# Reshaping a minibinder for a Dipteronia jacalin-type lectin

The target is a jacalin-type lectin domain-containing protein from Dipteronia, or possibly one domain of it.

Target sequence: METVNIGLWGDDQNGDTWDFPPPSTDSSLKEIYIEYGEIVNLLRFTSIDNKTGATTTSGTFGGPGVKNATASIKVPTEYLISISGTTKPDTKSGHVVIESLTFNPSDNTKPPYGPYGPTPPTGSDFKVPIERGKVVGFFGRQIKGGHITAIGSHVIP

Starting minibinder: SRKRAIAEEAKSALELMVRRLREYDEAGSEDEKERYANELLEVYASNKENLSALFSSPDVSREEKRVKSNQLAQLKLFILSR

In silico complex, binder last:
Amino acid sequence: METVNIGLWGDDQNGDTWDFPPPSTDSSLKEIYIEYGEIVNLLRFTSIDNKTGATTTSGTFGGPGVKNATASIKVPTEYLISISGTTKPDTKSGHVVIESLTFNPSDNTKPPYGPYGPTPPTGSDFKVPIERGKVVGFFGRQIKGGHITAIGSHVIP
Amino acid sequence: SRKRAIAEEAKSALELMVRRLREYDEAGSEDEKERYANELLEVYASNKENLSALFSSPDVSREEKRVKSNQLAQLKLFILSR
Repeated sequence: METVNIGLWGDDQNGDTWDFPPPSTDSSLKEIYIEYGEIVNLLRFTSIDNKTGATTTSGTFGGPGVKNATASIKVPTEYLISISGTTKPDTKSGHVVIESLTFNPSDNTKPPYGPYGPTPPTGSDFKVPIERGKVVGFFGRQIKGGHITAIGSHVIP
Repeated sequence: SRKRAIAEEAKSALELMVRRLREYDEAGSEDEKERYANELLEVYASNKENLSALFSSPDVSREEKRVKSNQLAQLKLFILSR
């Protein structure tokens, strides 16, 4: 499946890249597992093949956090249209980190998934300038075993 | 310079396309929507080769390039859906 990539937000130079593209030609993002605290620590994604019902789950990206949550997207009627959040410098490493993250669903009458992170965040906001399309995957950067340093979205029309 | 002028023209074209997409989304009739979509497509076709000048220009900050790149990606999603 060919996608348009939107992003990257966060550290575009440091850390290791990770990628979770749509696993088949007709798949939907079904679940996001996240661990967090003062920053976003860990992400794990699950997609479902819309024809077969088979699920594909990514490896984990990042490392353990003190809090956790699961965003369970109500496929097939719900999908994500964008992400938003904050970034900030991490004084310990000198890298940029993803401080907080929100997953914005197609049904704007419901609360979004998140924000996941500190309340309130102190970093710099990012948001998609124009929201359109369907999010089917994610990519980014990480400190393996540590935390998430950058994120972007794989999007189809 | 010519390179700076081309980058400025590309920036203006991108901003116009973003405005046409907003007008498309807000239009009340199918005739209006089709007019805005066609105008957007014409601007894209006329300027697509010059968009590289915007993204290679040393006069455009890295943050502005990121914002414009994301705008262009969303415009491409609209164009592909046609």

All structures and binding effects described here are computed, and none has been measured.

## The strand patch and the Arg132 loop

The first design is Asp25Ser/Leu77Arg. Asp25, in the binder's helix 1, forms a salt bridge with target Arg132, while Leu77, in helix 3, rests against target Val4, Arg132, Val155, Ile156 and Pro157. The predicted outcome is a large loss of affinity, so the starting binder remains the reference, the best design so far. No reliable binding pose emerges, plausibly because the pair removes a salt bridge and puts a positive charge on a mostly nonpolar patch.

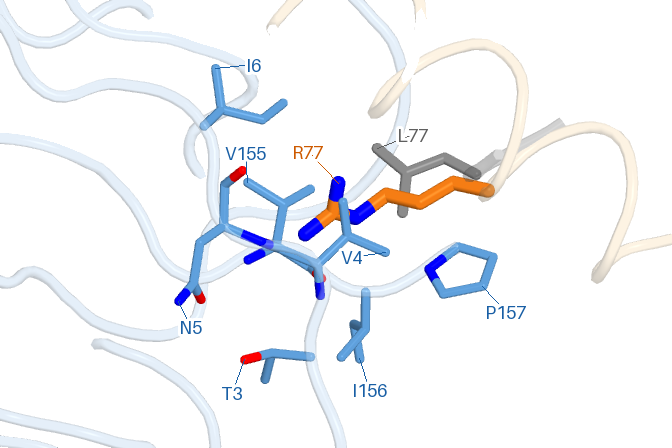
Leu77Arg is laid onto the earlier pose near target Val4, Val155, Ile156 and Pro157, with the old side chain gray, the new one orange and target residues blue. These views use one predicted model apiece and draw its polar contacts as dashes; the discussion ignores those that don't recur across predictions.

Ala73Ser/Leu77Ser changes the same leucine and a helix 3 alanine that grazes target Val4, Asn5 and Ile6. Against the reference, it likely loses on binding and is dropped. Its placement is uncertain, but small, polar serines would be expected to cover these hydrophobic strands poorly.

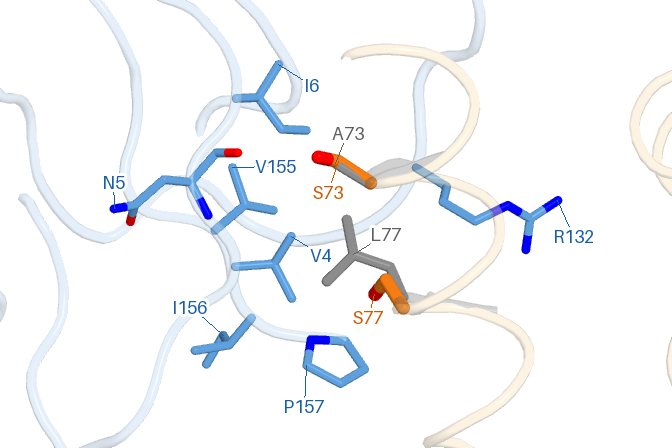
Ala73Ser/Leu77Ser is overlaid on the earlier pose beside target Val4, Ile6, Val155 and Pro157.

Ala73Trp/Gln74His pairs that alanine with its neighbor Gln74, which lies against target Ile130 and hydrogen-bonds to the backbone of Ile130 and Arg132. With these replacements, recognition of the target is predicted to deteriorate sharply, and the reference stays. The model finds no convincing complex. Tryptophan may crowd the strands, or histidine may fit the loop badly.

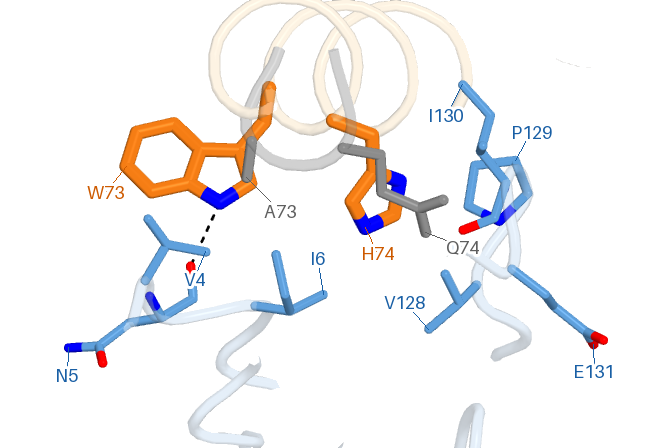
Ala73Trp/Gln74His is shown with target Val4, Ile6, Pro129 and Ile130.

Ser52Pro/Gln74Val/Phe78Leu alters the same glutamine, a helix 2 serine with no lasting target contact, and Phe78, which brushes target Arg132. In the model, this variant performs far better than the reference and takes its place. Val74 gives up the hydrogen bonds and nestles against target Pro129, Ile130 and Arg132. Leu78 still only skims Arg132, and Pro52 makes no stable contact. A compact nonpolar side chain may suit this loop, though the three replacements cannot be credited separately.

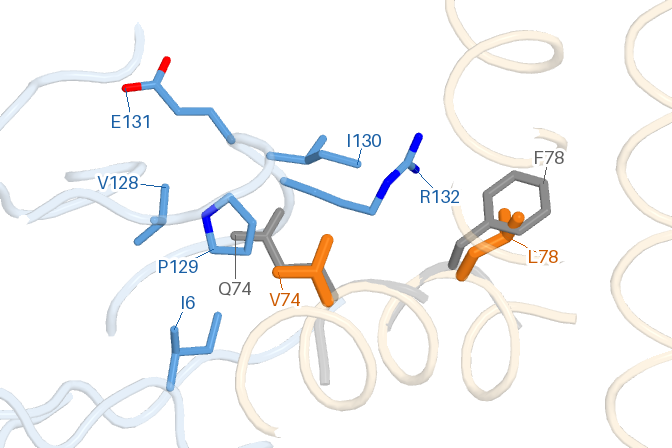
Gln74Val and Phe78Leu appear beside target Pro129, Ile130 and Arg132.

Tyr24Trp/Gln71Tyr/Leu77Met changes the binder's light touch on target Arg132 at position 24, its contact with Pro129 at 71, and the leucine on the strand patch. Predicted affinity decreases steeply, and the design is set aside. With no dependable pose, the cause is open: the larger rings may crowd the loop, or flexible methionine may fit less snugly than leucine.

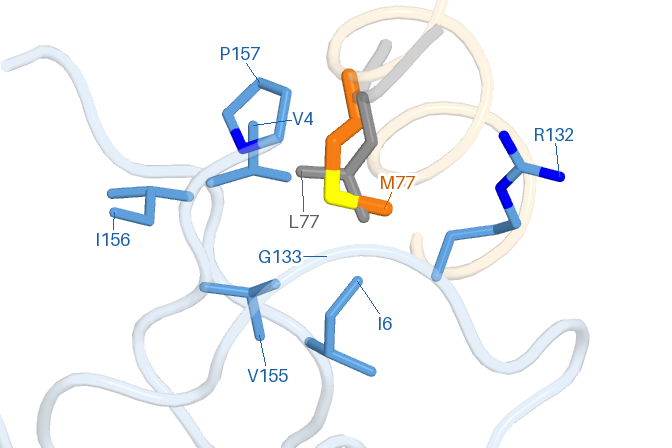
Leu77Met is shown among target Val4, Ile6, Val155, Ile156 and Pro157.

## Helix 3 and the Trp9 loop

In Arg66Gln/Leu80Ala, both original residues are marginal contacts on helix 3: Arg66 skirts target Leu8, Trp9, Gly10 and Asp12, and Leu80 grazes target Val4. The computed outcome is a large loss of affinity, leaving the reference unchanged. Gln66 gains a hydrogen bond to the backbone of target Leu8, and Ala80 just reaches Pro157. These contacts do not explain the loss, and they show that an added hydrogen bond need not mean a better design.

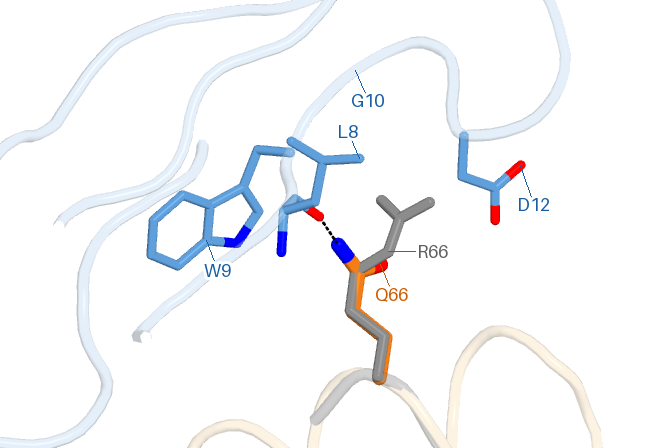
Arg66Gln is drawn with target Leu8, Trp9, Gly10 and Asp12.

Asp25Ser/Arg66His/Gln71Arg replaces the binder's salt-bridge partner for target Arg132, the arginine by the Trp9 loop, and the glutamine on target Pro129. It likely loses to the reference on binding by a wide margin and is discarded. No trustworthy pose is found. As in the first design, Asp25 is gone, which suggests that its charge matters without proving it.

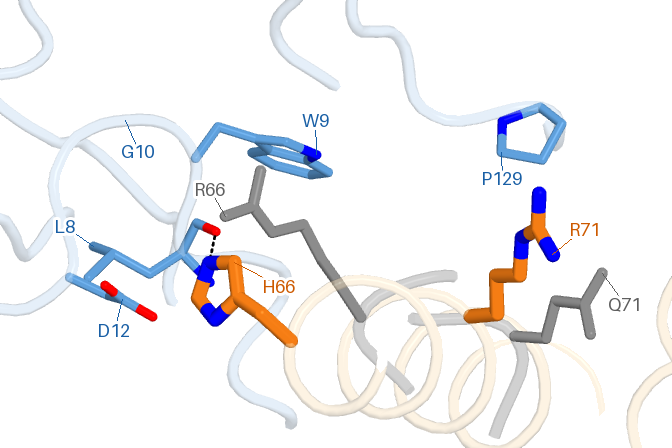
Arg66His and Gln71Arg are shown with target Trp9, Asp12 and Pro129.

Arg22Val/Gln71Asn/Leu77Phe involves Arg22 of helix 1, which lightly meets target Pro129 and Ile130, along with Gln71 on Pro129 and Leu77 on the strand patch. Should these replacements be made, recognition is expected to deteriorate greatly, so the reference holds. The binder cannot be placed with confidence. A rigid phenyl ring may be the wrong shape for the patch, although the two shortened side chains could also be responsible.

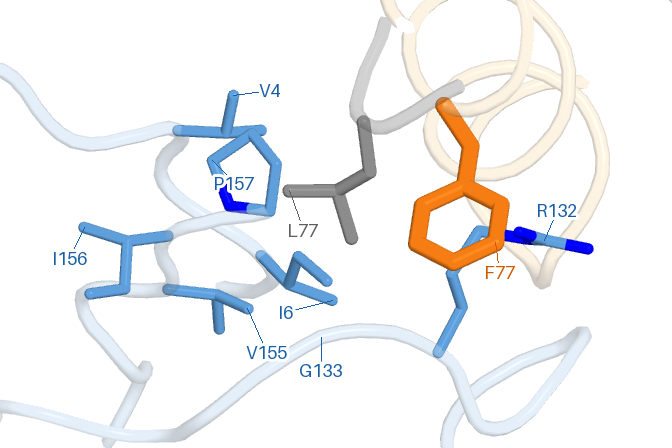
Leu77Phe is laid onto the earlier pose among target Val4, Arg132, Val155 and Pro157.

Leu21Trp/Arg66Phe/Lys76Ile changes a helix 1 leucine resting on target Ile130, the arginine by the Trp9 loop, and a lysine in faint contact with target Val4. Against the target, the variant is predicted to perform far worse than the reference and is not kept. Its pose is unresolved. All three new residues are hydrophobic, but that is no guarantee of fit, and tryptophan may be too bulky beside Ile130.

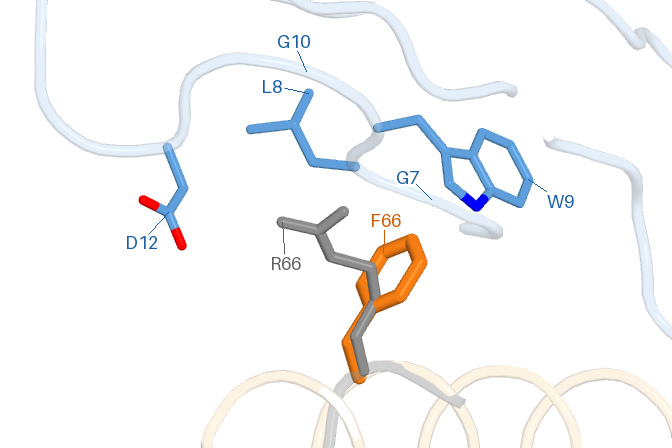
Arg66Phe is superimposed on the earlier pose near target Gly7, Trp9 and Asp12.

## The length of helix 3

Leu77Ile/Ser81Phe alters the leucine on the strand patch and the serine one turn later, which just reaches target Pro157. Modelled affinity decreases sharply, and the reference stands. No clear binding arrangement results. Isoleucine matches leucine in size but branches closer to the backbone, which may spoil the fit. Alternatively, Phe81 may collide with the end of the target chain.

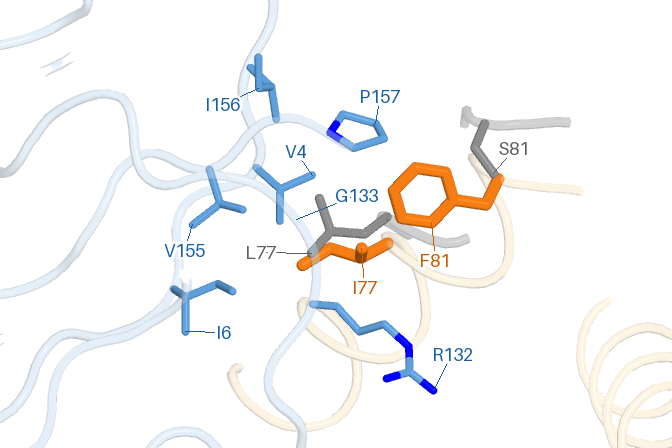
Leu77Ile/Ser81Phe is shown with target Val4, Val155, Ile156 and Pro157.

In Arg62Ser/Val74Leu, the original arginine forms a salt bridge with target Asp12, and the valine sits against target Pro129, Ile130 and Arg132. The prediction is a large loss of affinity, so neither replacement is kept. The complex is too uncertain to read contacts from. Serine cannot supply the charge pair, and leucine may overfill the space that valine occupies.

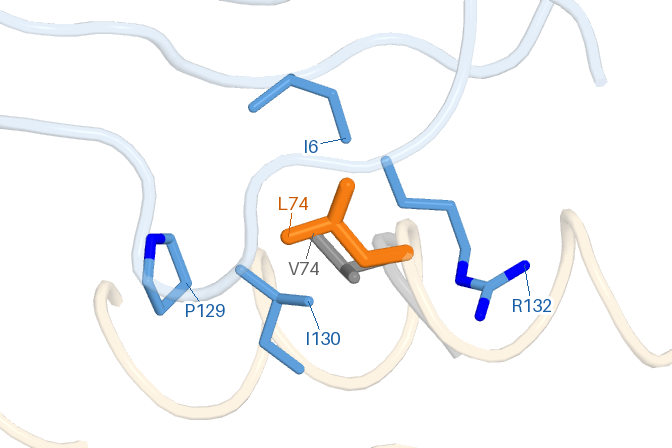
Val74Leu appears with target Ile6, Pro129, Ile130 and Arg132.

Arg66Phe/Asn70Met changes the arginine by the Trp9 loop and Asn70, which contacts target Pro129 and hydrogen-bonds to the backbone of target Gly7. It likely ties with the reference on binding and is not adopted. Phe66 now lies against target Gly7 and Trp9, and Met70 against Ile6, Gly7, Trp9 and Pro129, without the hydrogen bond.

The pose also shifts. Binder Asp25 gains close packing with target Arg132, Val67 meets Pro129, and Gln71 hydrogen-bonds to that proline's backbone. Meanwhile, binder Leu21 loses target Ile130, Val74 loses Pro129, and Leu77 loses Arg132. The gains and losses seem to cancel. Phe66 is tolerated here, so it may not have caused the earlier loss with Leu21Trp/Arg66Phe/Lys76Ile.

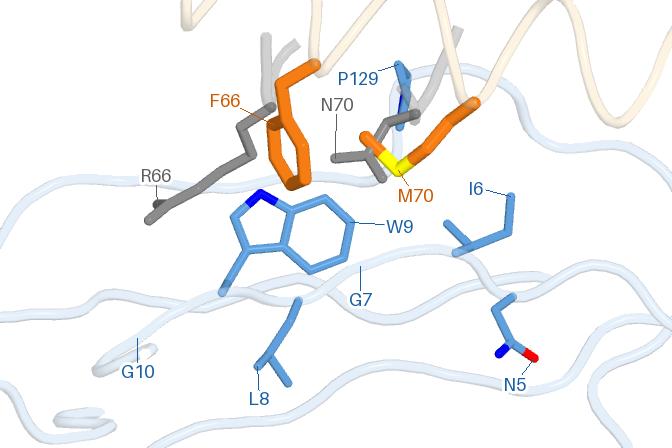
Arg66Phe/Asn70Met is drawn with target Ile6, Gly7, Trp9 and Pro129.

## The interface and its surroundings

Glu26Ala/Leu40Ile changes residues in helices 1 and 2 that have no persistent contact with the target. With this pair, recognition is predicted to improve, and the design becomes the reference. Neither new residue engages the target, so contacts do not account for the gain. An indirect effect on the binder's helices is possible.

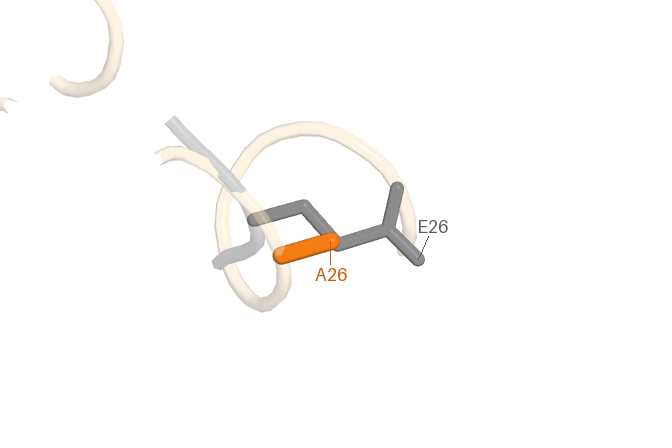
Glu26Ala is shown with no target residue close enough to draw.

Arg62Ala/Leu77Val replaces the arginine that pairs with target Asp12 and now also leans on Gln13, together with the leucine on the strand patch. In the calculation, the variant performs far worse than the reference and is dropped. It has no well-defined pose. Both side chains shrink, which probably weakens two widely separated anchors at once.

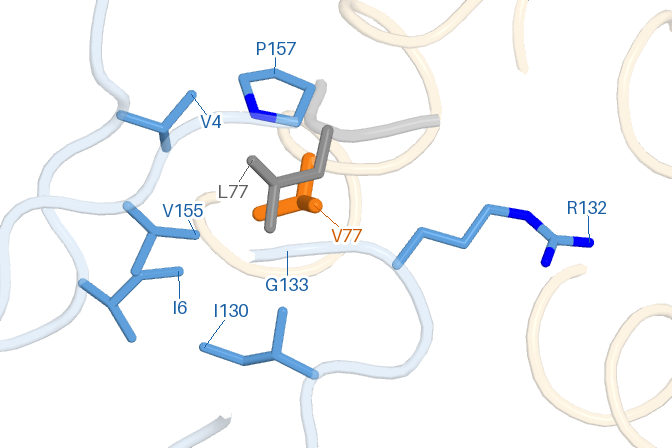
Leu77Val is shown among target Val4, Ile6, Val155 and Pro157.

Arg62Asn/Leu78Gln changes the same arginine and the leucine that skims target Arg132. Predicted affinity decreases heavily, and the reference is retained. The binder's position is again uncertain. Asparagine is polar but lacks arginine's reach and charge, so the missing salt bridge is a likely cause, though a polar residue at 78 may contribute.

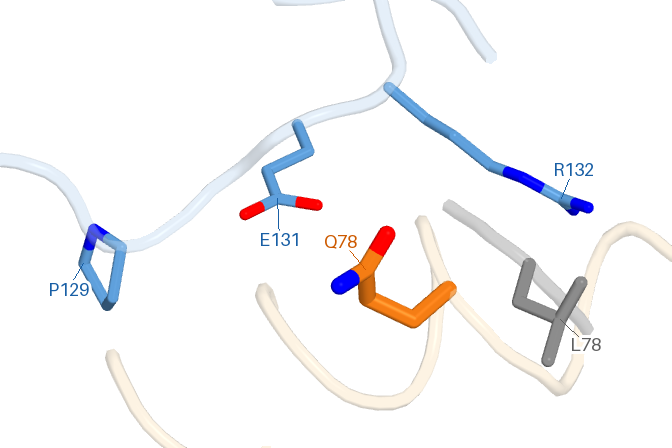
Leu78Gln appears beside target Pro129, Glu131 and Arg132.

Gln71Glu/Leu75Val alters the glutamine on target Pro129 and a helix 3 leucine with no sustained target contact. The predicted outcome is a gain of affinity, making this the new reference. Glu71 keeps the Pro129 contact, Val75 stays clear of the interface, and binder Leu78 now settles against target Arg132. Glutamate preserves glutamine's shape, unlike the tyrosine, arginine and asparagine tried before. The closer fit at 78 may help, but neither replacement is tested alone.

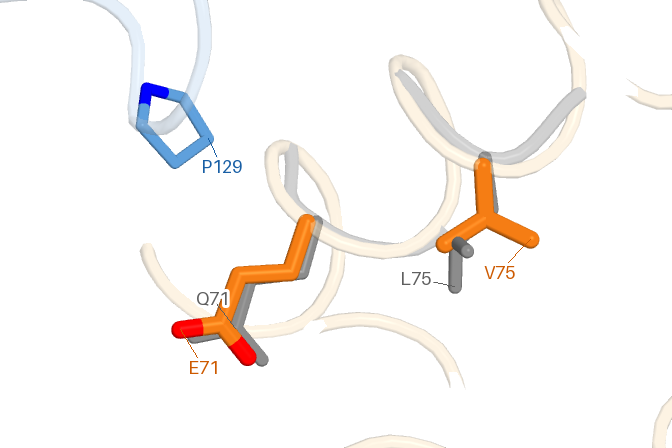
Gln71Glu/Leu75Val is shown with target Pro129.

## The complex as a whole

The best design overall carries Glu26Ala/Leu40Ile/Ser52Pro/Gln71Glu/Gln74Val/Leu75Val/Phe78Leu. It is predicted to bind far better than the starting design, with a confidently modelled interface.

Final sequence: SRKRAIAEEAKSALELMVRRLREYDAAGSEDEKERYANEILEVYASNKENLPALFSSPDVSREEKRVKSNELAVVKLLILSR

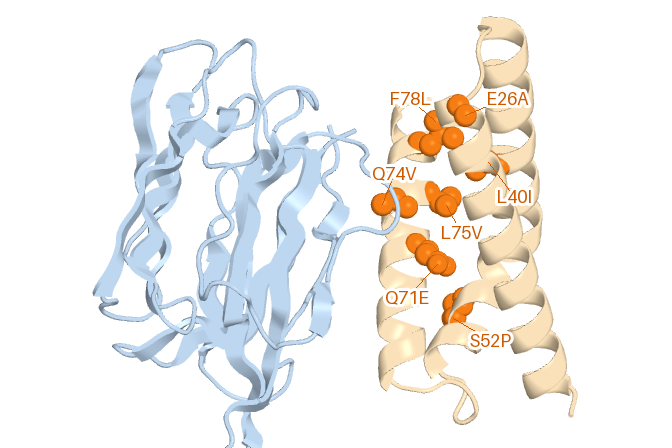
The final complex has the target in pale blue, the binder in pale orange, and side chains that differ from the start as orange spheres.

## What this target wants from a binder

The predictions favor a nonpolar center held between two salt bridges. Binder Leu77 covers target Val4, Arg132, Val155, Ile156 and Pro157, with Leu80 alongside on Glu2 and Pro157. Binder Asp25 supplies a negative charge for target Arg132, and Arg62 a long, positive side chain for target Asp12.

On the target's Pro129 to Arg132 loop, the favored design has a compact Val74, leucines at 21 and 78, Tyr24 against Arg132, and Glu71 against Pro129. Binder Arg22 and Asn70 add hydrogen bonds to the backbone of target Pro129 and Gly7, respectively, although the bond from 70 can be traded for nonpolar contact in a shifted pose.

The predictions argue against replacing Leu77, even with a similar hydrophobic residue, against removing either salt bridge, and against tryptophan at 21, 24 or 73. Each of these changes comes with other replacements, so the warnings are inferences. Positions outside the interface also deserve attention, since one predicted gain comes from them alone.